Researcher: The target is an SseB N-terminal domain-containing protein from Paenibacillus: MDFNILVEKANQQHTDEAFVQLVSEVQRLEEMFLLMSPGNKEVPFFGEEDNKNWMYVYTSYPQLEANAPLIFQESVQLHYVKIPTHELLPWLVQHQDHGIFGIRINEGPFGFWISLTDLRNLISETSERVEQLTTTPDKEQ

The starting binder is a nanobody: QLQLVESGGGLVQAGGSMRLSCAASRNIEYYVMGWHRQAPGKQRELVAKILNGVPNYADSVKGRFTISRDNTKNTVYLQMNSLKVEDTAVYYCAAYDLMTPKTYWGQGTQVTVSS

Predicted structure:
Amino acid sequence: MDFNILVEKANQQHTDEAFVQLVSEVQRLEEMFLLMSPGNKEVPFFGEEDNKNWMYVYTSYPQLEANAPLIFQESVQLHYVKIPTHELLPWLVQHQDHGIFGIRINEGPFGFWISLTDLRNLISETSERVEQLTTTPDKEQ
Amino acid sequence: QLQLVESGGGLVQAGGSMRLSCAASRNIEYYVMGWHRQAPGKQRELVAKILNGVPNYADSVKGRFTISRDNTKNTVYLQMNSLKVEDTAVYYCAAYDLMTPKTYWGQGTQVTVSS
């Protein structure tokens, strides 16, 4: 899945439905990449933007490799953790009341972001839509 | 194991000011540091927290209280101005570790605001 193309389409459409579809495609990834602090690889990287704290995640290693260096002014050794998406997203939303506003996904020219509040809500809403679209009562996620 | 020790509490008149300090036993740079308080007969409530230089405040203290930190001294502060009788409580320092996650608590320091 090419997230840069999906982001361009969402930006052109400017609809909540296009954004919900972006988050749905994120939820379908088997794994994601969490950016860790250059100064301490055991702690997530926290960036400040718009007087808010953000964590940074990537939908693929190529996205991380291309874009994570752009966050830093120079020559830092990148640290990341590859995590199953179904473990990462719930863990992220746990921090909602602890000073983390949201996540930045593929931060760069084609990056997008979501607040932890909205991520929690969209995870539930997107799961409901996928269930309606894919099949009857049995599960499948 | 992170240890937190509060100081600076005591008796103060309404309208006065007080500064609380919380000394940590090790580097606090990557913790969400905060202050909570518990008044008699009430549950513990958040007062203020700070991560990466970005503070957040309970509505009841906005504009009167300021949280800050000095990472070189492993210390977090709560400056309390325009104190009210309803600010009377035991104030606790807290440190939240995002990775576990787990919250570490201090012993508390009493703040009493008299009219």

How does it sit, numbering each chain sequentially?

Modeller: In CDR1, Tyr30 lies against target Asn40 and Val43, and Val32 against target His98. CDR2 hydrogen-bonds to target Asp97 and Asn53, while CDR3 covers target Pro44, Phe46 and the helical Trp91 and His95. All structures and binding changes here come from a model's prediction of each variant's interface, not from measurement.

Researcher: What does Met99 to Phe do in CDR3?

Modeller: The modelled interface deteriorates. Methionine rests on target Pro44 and Trp91, where a rigid ring may fit less easily, though the mutant has no reliable pose.

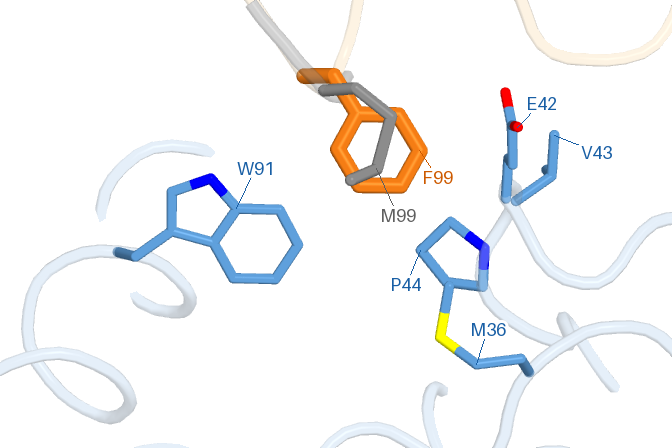
Met99 to Phe, with the old side chain gray, the new one orange, and target residues including Pro44 and Trp91 blue. In every panel, a dashed line is a polar contact in that particular model; the text goes by what most predictions agree on, which may be fewer bonds.

Researcher: And Leu51 to Tyr in CDR2?

Modeller: It scores below the baseline, which remains the starting design. Leucine nestles against target Phe46, Asn53 and Ile100. Tyrosine's placement is uncertain, but it may be too bulky.

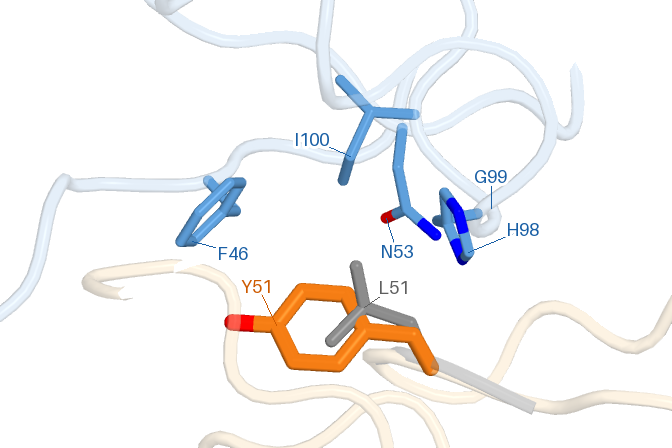
Leu51 to Tyr beside target Phe46, Asn53 and Ile100.

Researcher: Asn56 to Asp in CDR2, with Leu98 to Val in CDR3?

Modeller: Predicted affinity falls. Asn56 only grazes target Gly99, whereas Leu98 contacts target Phe46 and His95. Valine might lose that reach, but the pose is unresolved and neither substitution can be singled out.

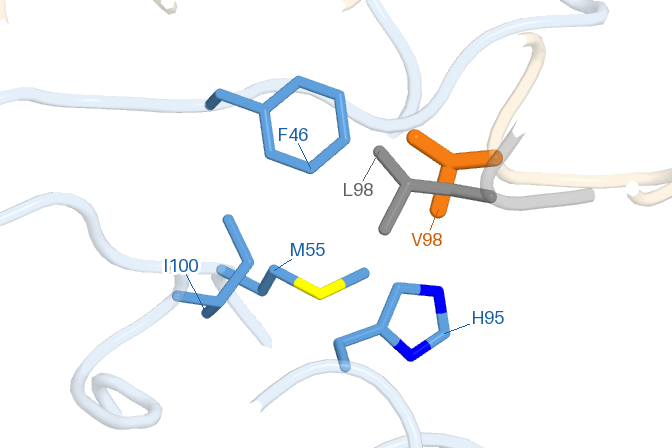
Leu98 to Val near target Phe46 and His95.

Researcher: Asn52 to Leu plus Val54 to Tyr, both in CDR2?

Modeller: The calculation disfavors the pair. Asn52 hydrogen-bonds to target Asn53, and Val54 touches target Glu48, Asn51 and Asn53. No dependable structure emerges, although leucine's side chain cannot make that bond.

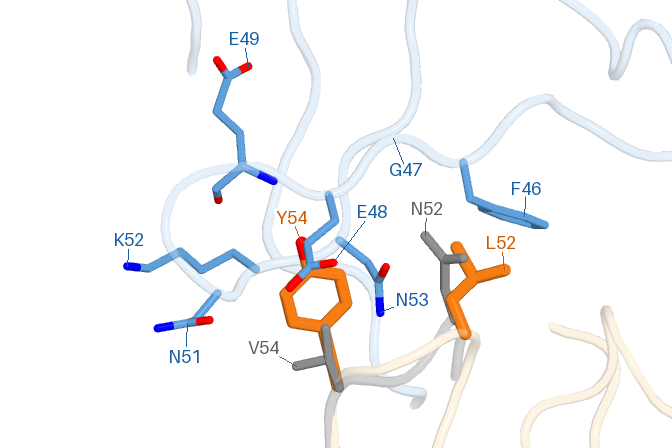
Asn52 to Leu and Val54 to Tyr, overlaid on the earlier pose near target Glu48 and Asn53.

Researcher: What about Pro101 to Leu in CDR3?

Modeller: The modelled interface improves greatly, and this becomes the baseline. Proline scarcely reaches target Gln94, while leucine lies across target Trp91, Gln94 and His95. Binder Met99 gains a backbone hydrogen bond to target Trp91, and binder Tyr30 and Asn52 now meet target Phe46. Fuller hydrophobic coverage probably outweighs losing Leu51's contact with target Ile100 and Tyr96's hydrogen bond to target His95.

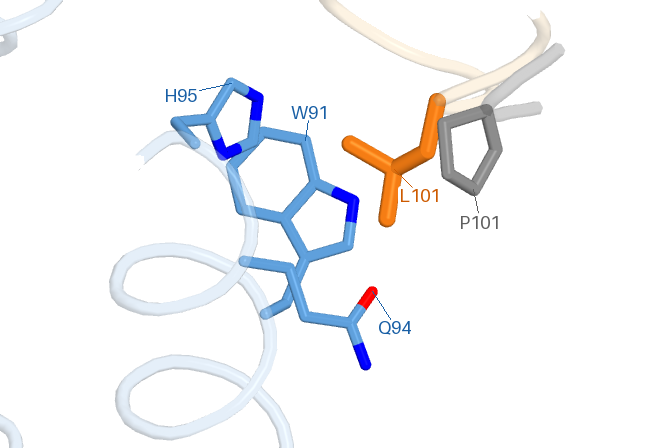
Pro101 to Leu with target Trp91, Gln94 and His95.

Researcher: Leu51 to Asp?

Modeller: Predicted affinity falls sharply. Leucine contacts target Phe46 and Asn53, bonding to the latter through its own backbone. Aspartate cannot be placed confidently, but burying a charge there is probably costly.

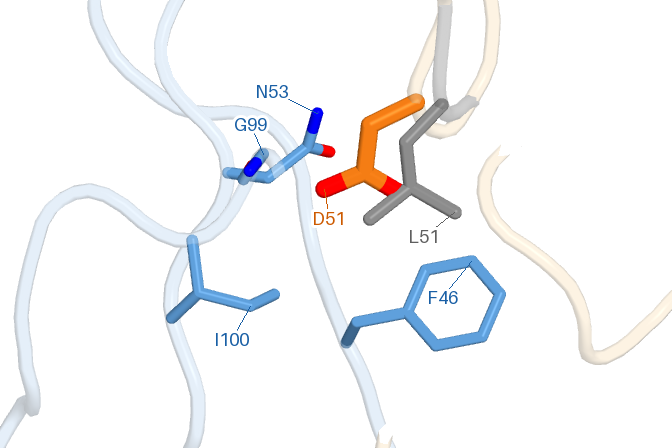
Leu51 to Asp, overlaid on the earlier pose near target Phe46 and Asn53.

Researcher: How does Tyr96 to Phe fare in CDR3?

Modeller: It is computed to be favorable and joins the baseline. Tyrosine touches target His95 and His98, and phenylalanine keeps the latter contact. The hydrogen bond from this position is already gone, so shedding the hydroxyl may make the ring easier to bury.

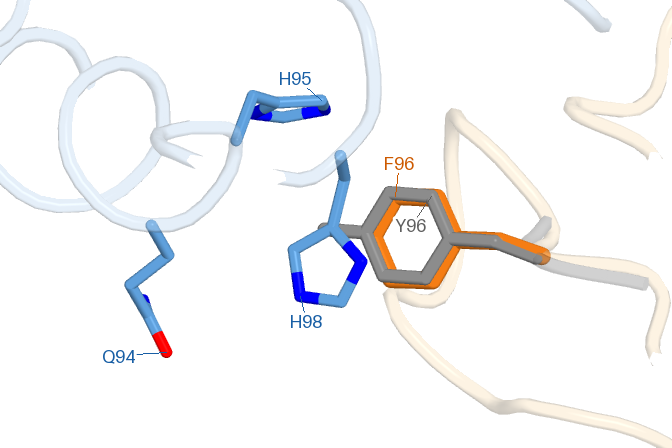
Tyr96 to Phe beside target His95 and His98.

Researcher: Val54 to Tyr by itself?

Modeller: That mutant scores far below the baseline. Tyrosine keeps valine's contacts with target Glu48 and Asn51, even hydrogen-bonding to the glutamate. However, binder Lys49 loses target His98 and binder Leu98 loses target Pro44, suggesting that the ring shifts the nanobody.

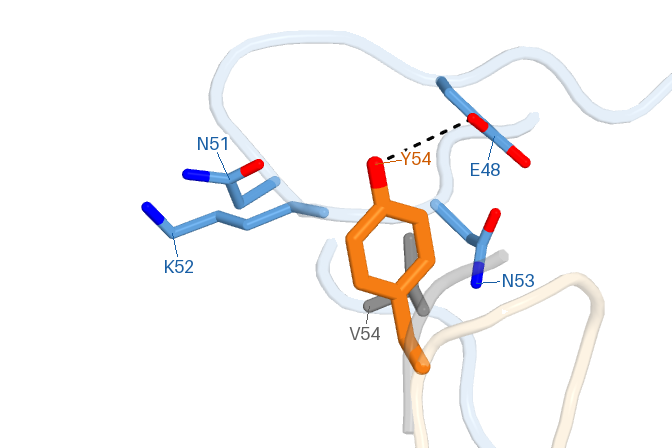
Val54 to Tyr near target Glu48 and Asn51.

Researcher: And Met99 to Arg?

Modeller: It is computed to be unfavorable. The backbone bond to target Trp91 survives, but the side chain leaves target Pro44 and Trp91 for Glu42, and binder Leu98 also loses that proline. Approaching an opposite charge apparently cannot replace the nonpolar packing.

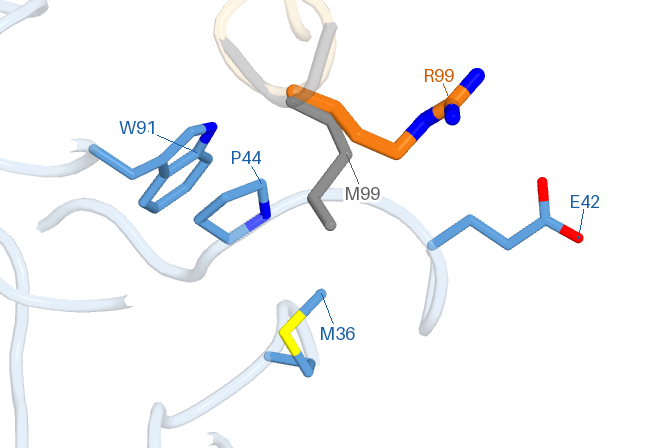
Met99 to Arg with target Glu42, Pro44 and Trp91.

Researcher: Asn52 to Tyr together with Leu98 to Ile?

Modeller: The modelled interface deteriorates badly. In the baseline, Asn52 bonds to target Asn53, and Leu98 sits among target Pro44, Phe46, Met55 and Ile100. Either a lost bond or altered branching could matter, and there is no trustworthy pose to consult.

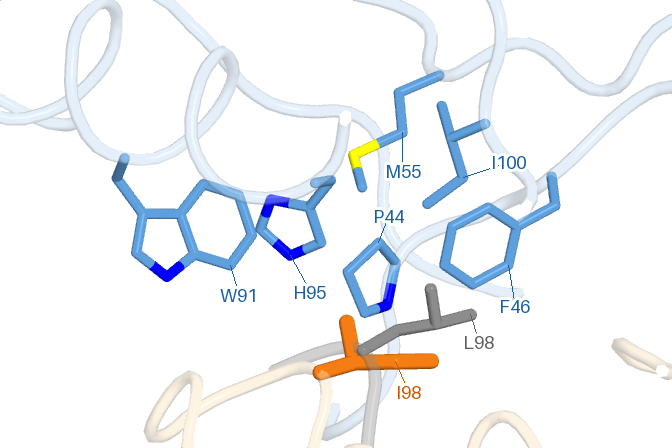
Leu98 to Ile among target Pro44, Phe46, Met55 and Ile100.

Researcher: Leu51 to Val with Phe96 to Met?

Modeller: The calculation strongly disfavors them and leaves the pose uncertain. One substitution shortens the side chain against target Phe46 and Asn53, and the other removes the ring against target His98. Their effects cannot be separated.

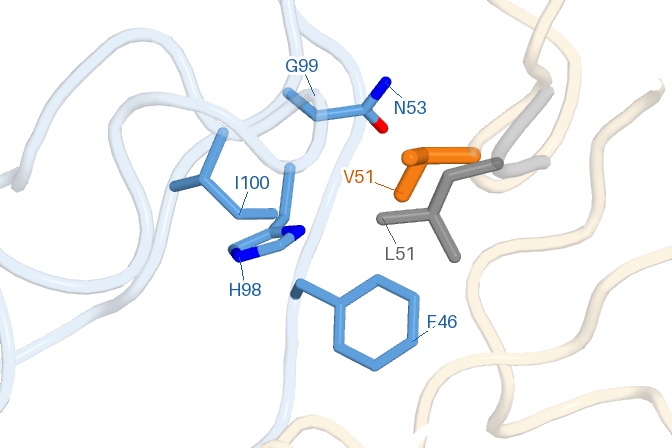
Leu51 to Val beside target Phe46 and Asn53.

Researcher: What does Val54 to Thr do?

Modeller: Predicted affinity falls. Packing against target Glu48 and Asn51 gives way to hydrogen bonds with the glutamate, and binder Lys49 loses target His98. As with tyrosine, new bonds seem not to repay the disturbed packing.

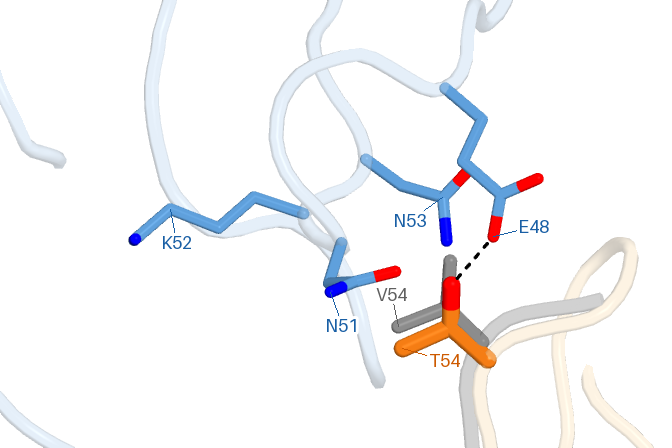
Val54 to Thr near target Glu48 and Asn51.

Researcher: Val32 to Asn in CDR1?

Modeller: It scores below the baseline. Asparagine retains the contact with target His98 and bonds to its backbone. Binder Leu51 gains target Gly99 and Ile100, while binder Lys49 loses the histidine. These mixed changes don't clearly explain the result.

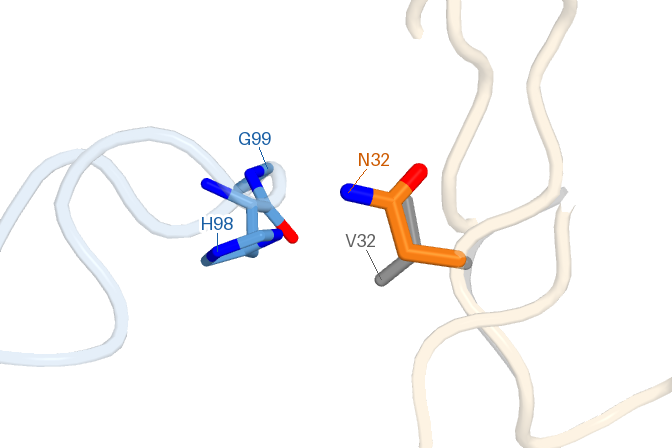
Val32 to Asn with target His98 and Gly99.

Researcher: Asn52 to His?

Modeller: This is computed to be highly unfavorable. Histidine still touches target Phe46 but lacks the hydrogen bond to target Asn53. Contacts elsewhere with target Pro44, Met55 and His98 also drop away, so asparagine may help position the whole binder.

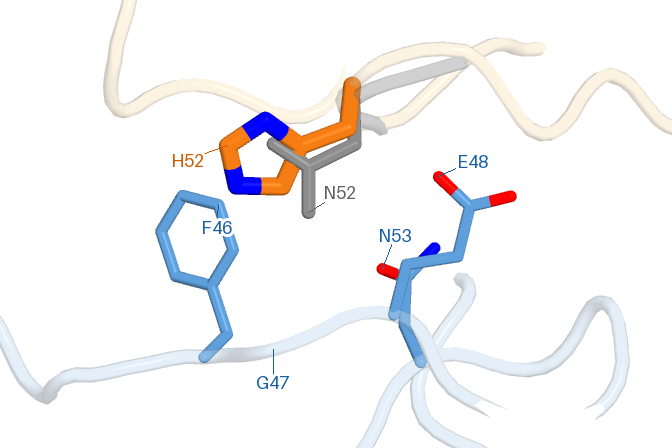
Asn52 to His beside target Phe46 and Asn53.

Researcher: Tyr30 to His in CDR1?

Modeller: The modelled interface deteriorates markedly. Tyrosine spans target Asn40, Val43 and Phe46, whereas histidine reaches only the valine, and binder Leu98 loses target Pro44. The smaller ring seems unable to cover this loop.

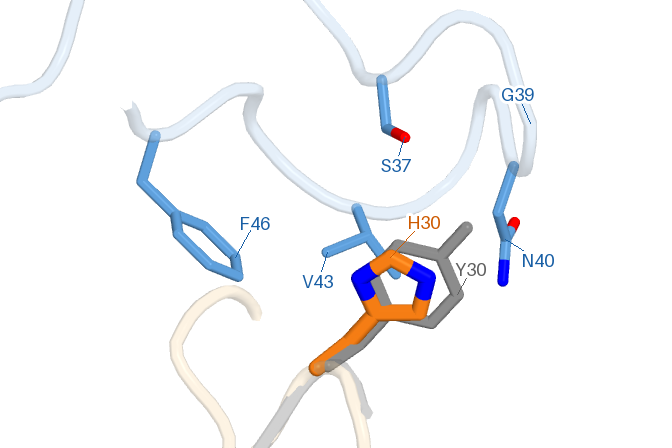
Tyr30 to His near target Asn40, Val43 and Phe46.

Researcher: And Leu98 to Gln?

Modeller: Predicted affinity falls steeply. Glutamine has no reliable placement, but its polar amide probably suits leucine's hydrophobic site, formed by target Pro44, Phe46, Met55 and Ile100, poorly.

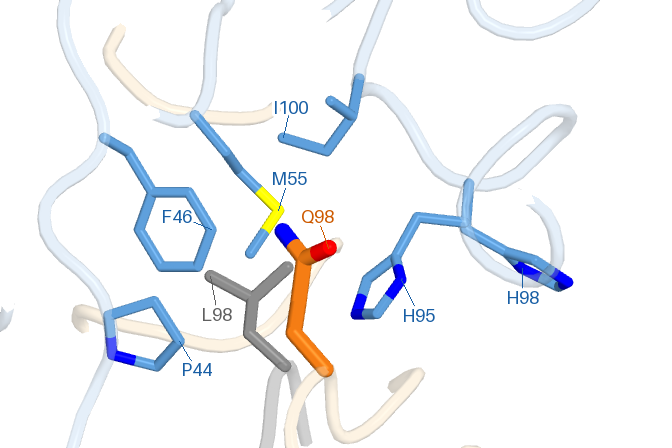
Leu98 to Gln among target Pro44, Phe46, Met55 and Ile100.

Researcher: Lys49 to Arg with Gly53 to Thr, in CDR2?

Modeller: The mutant scores above the baseline and replaces it. Arginine keeps lysine's bond to the target Asp97 backbone and its contact with target His98, and also lies against the aspartate. Where glycine has no steady contact, threonine hydrogen-bonds to target Glu48 through both backbone and side chain. Binder Asn52 now touches that glutamate too. Either substitution, or both, could be responsible.

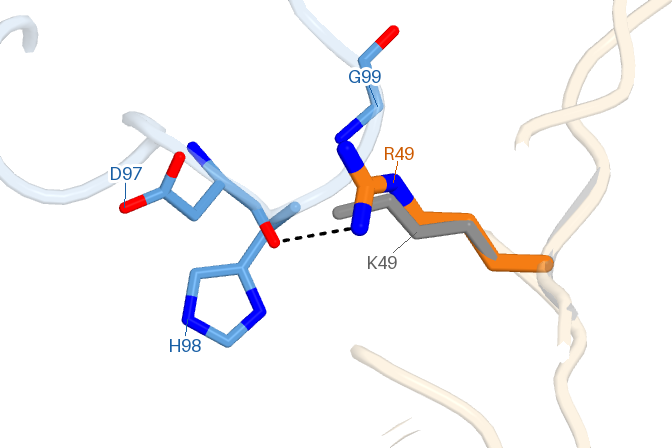
Lys49 to Arg beside target Asp97 and His98.

Researcher: Which design ranks highest overall?

Modeller: The one combining Pro101 to Leu, Tyr96 to Phe, Lys49 to Arg and Gly53 to Thr. It scores far above the start, with a confidently predicted interface.

Its sequence is: QLQLVESGGGLVQAGGSMRLSCAASRNIEYYVMGWHRQAPGKQRELVARILNTVPNYADSVKGRFTISRDNTKNTVYLQMNSLKVEDTAVYYCAAFDLMTLKTYWGQGTQVTVSS

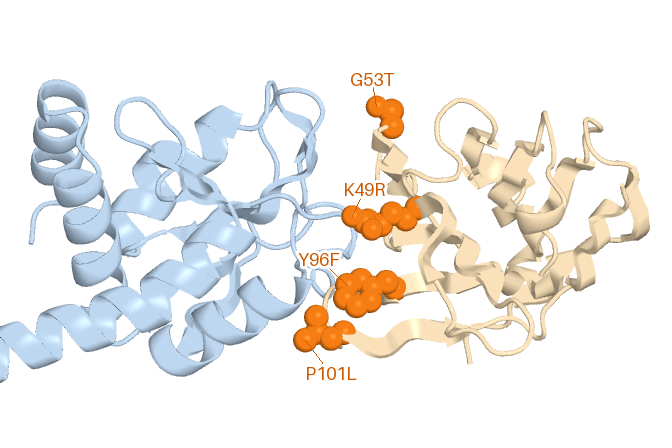
The final complex, with the target pale blue, the binder pale orange, and side chains that differ from the start as orange spheres.

Researcher: So what does this target want from a binder?

Modeller: The predictions favor a hydrophobic CDR3: Leu98 in the patch around target Phe46, flexible Met99 against target Pro44 and Trp91, Leu101 along the target helix, and Phe96 at target His98. In CDR1, they favor nonpolar Val32 and a broad Tyr30 ring across the target loop.

In CDR2, they favor aliphatic Leu51 and Val54 amid polar anchors: Asn52 bonding to target Asn53 and, as a pair, Arg49 and Thr53 bonding to target Asp97 and Glu48.

They disfavor charged or polar replacements at binder positions 32, 51, 54, 98 and 99, and rings at 51, 52, 54 and 99. An extra hydrogen bond is not predicted to help when it comes at the cost of existing packing.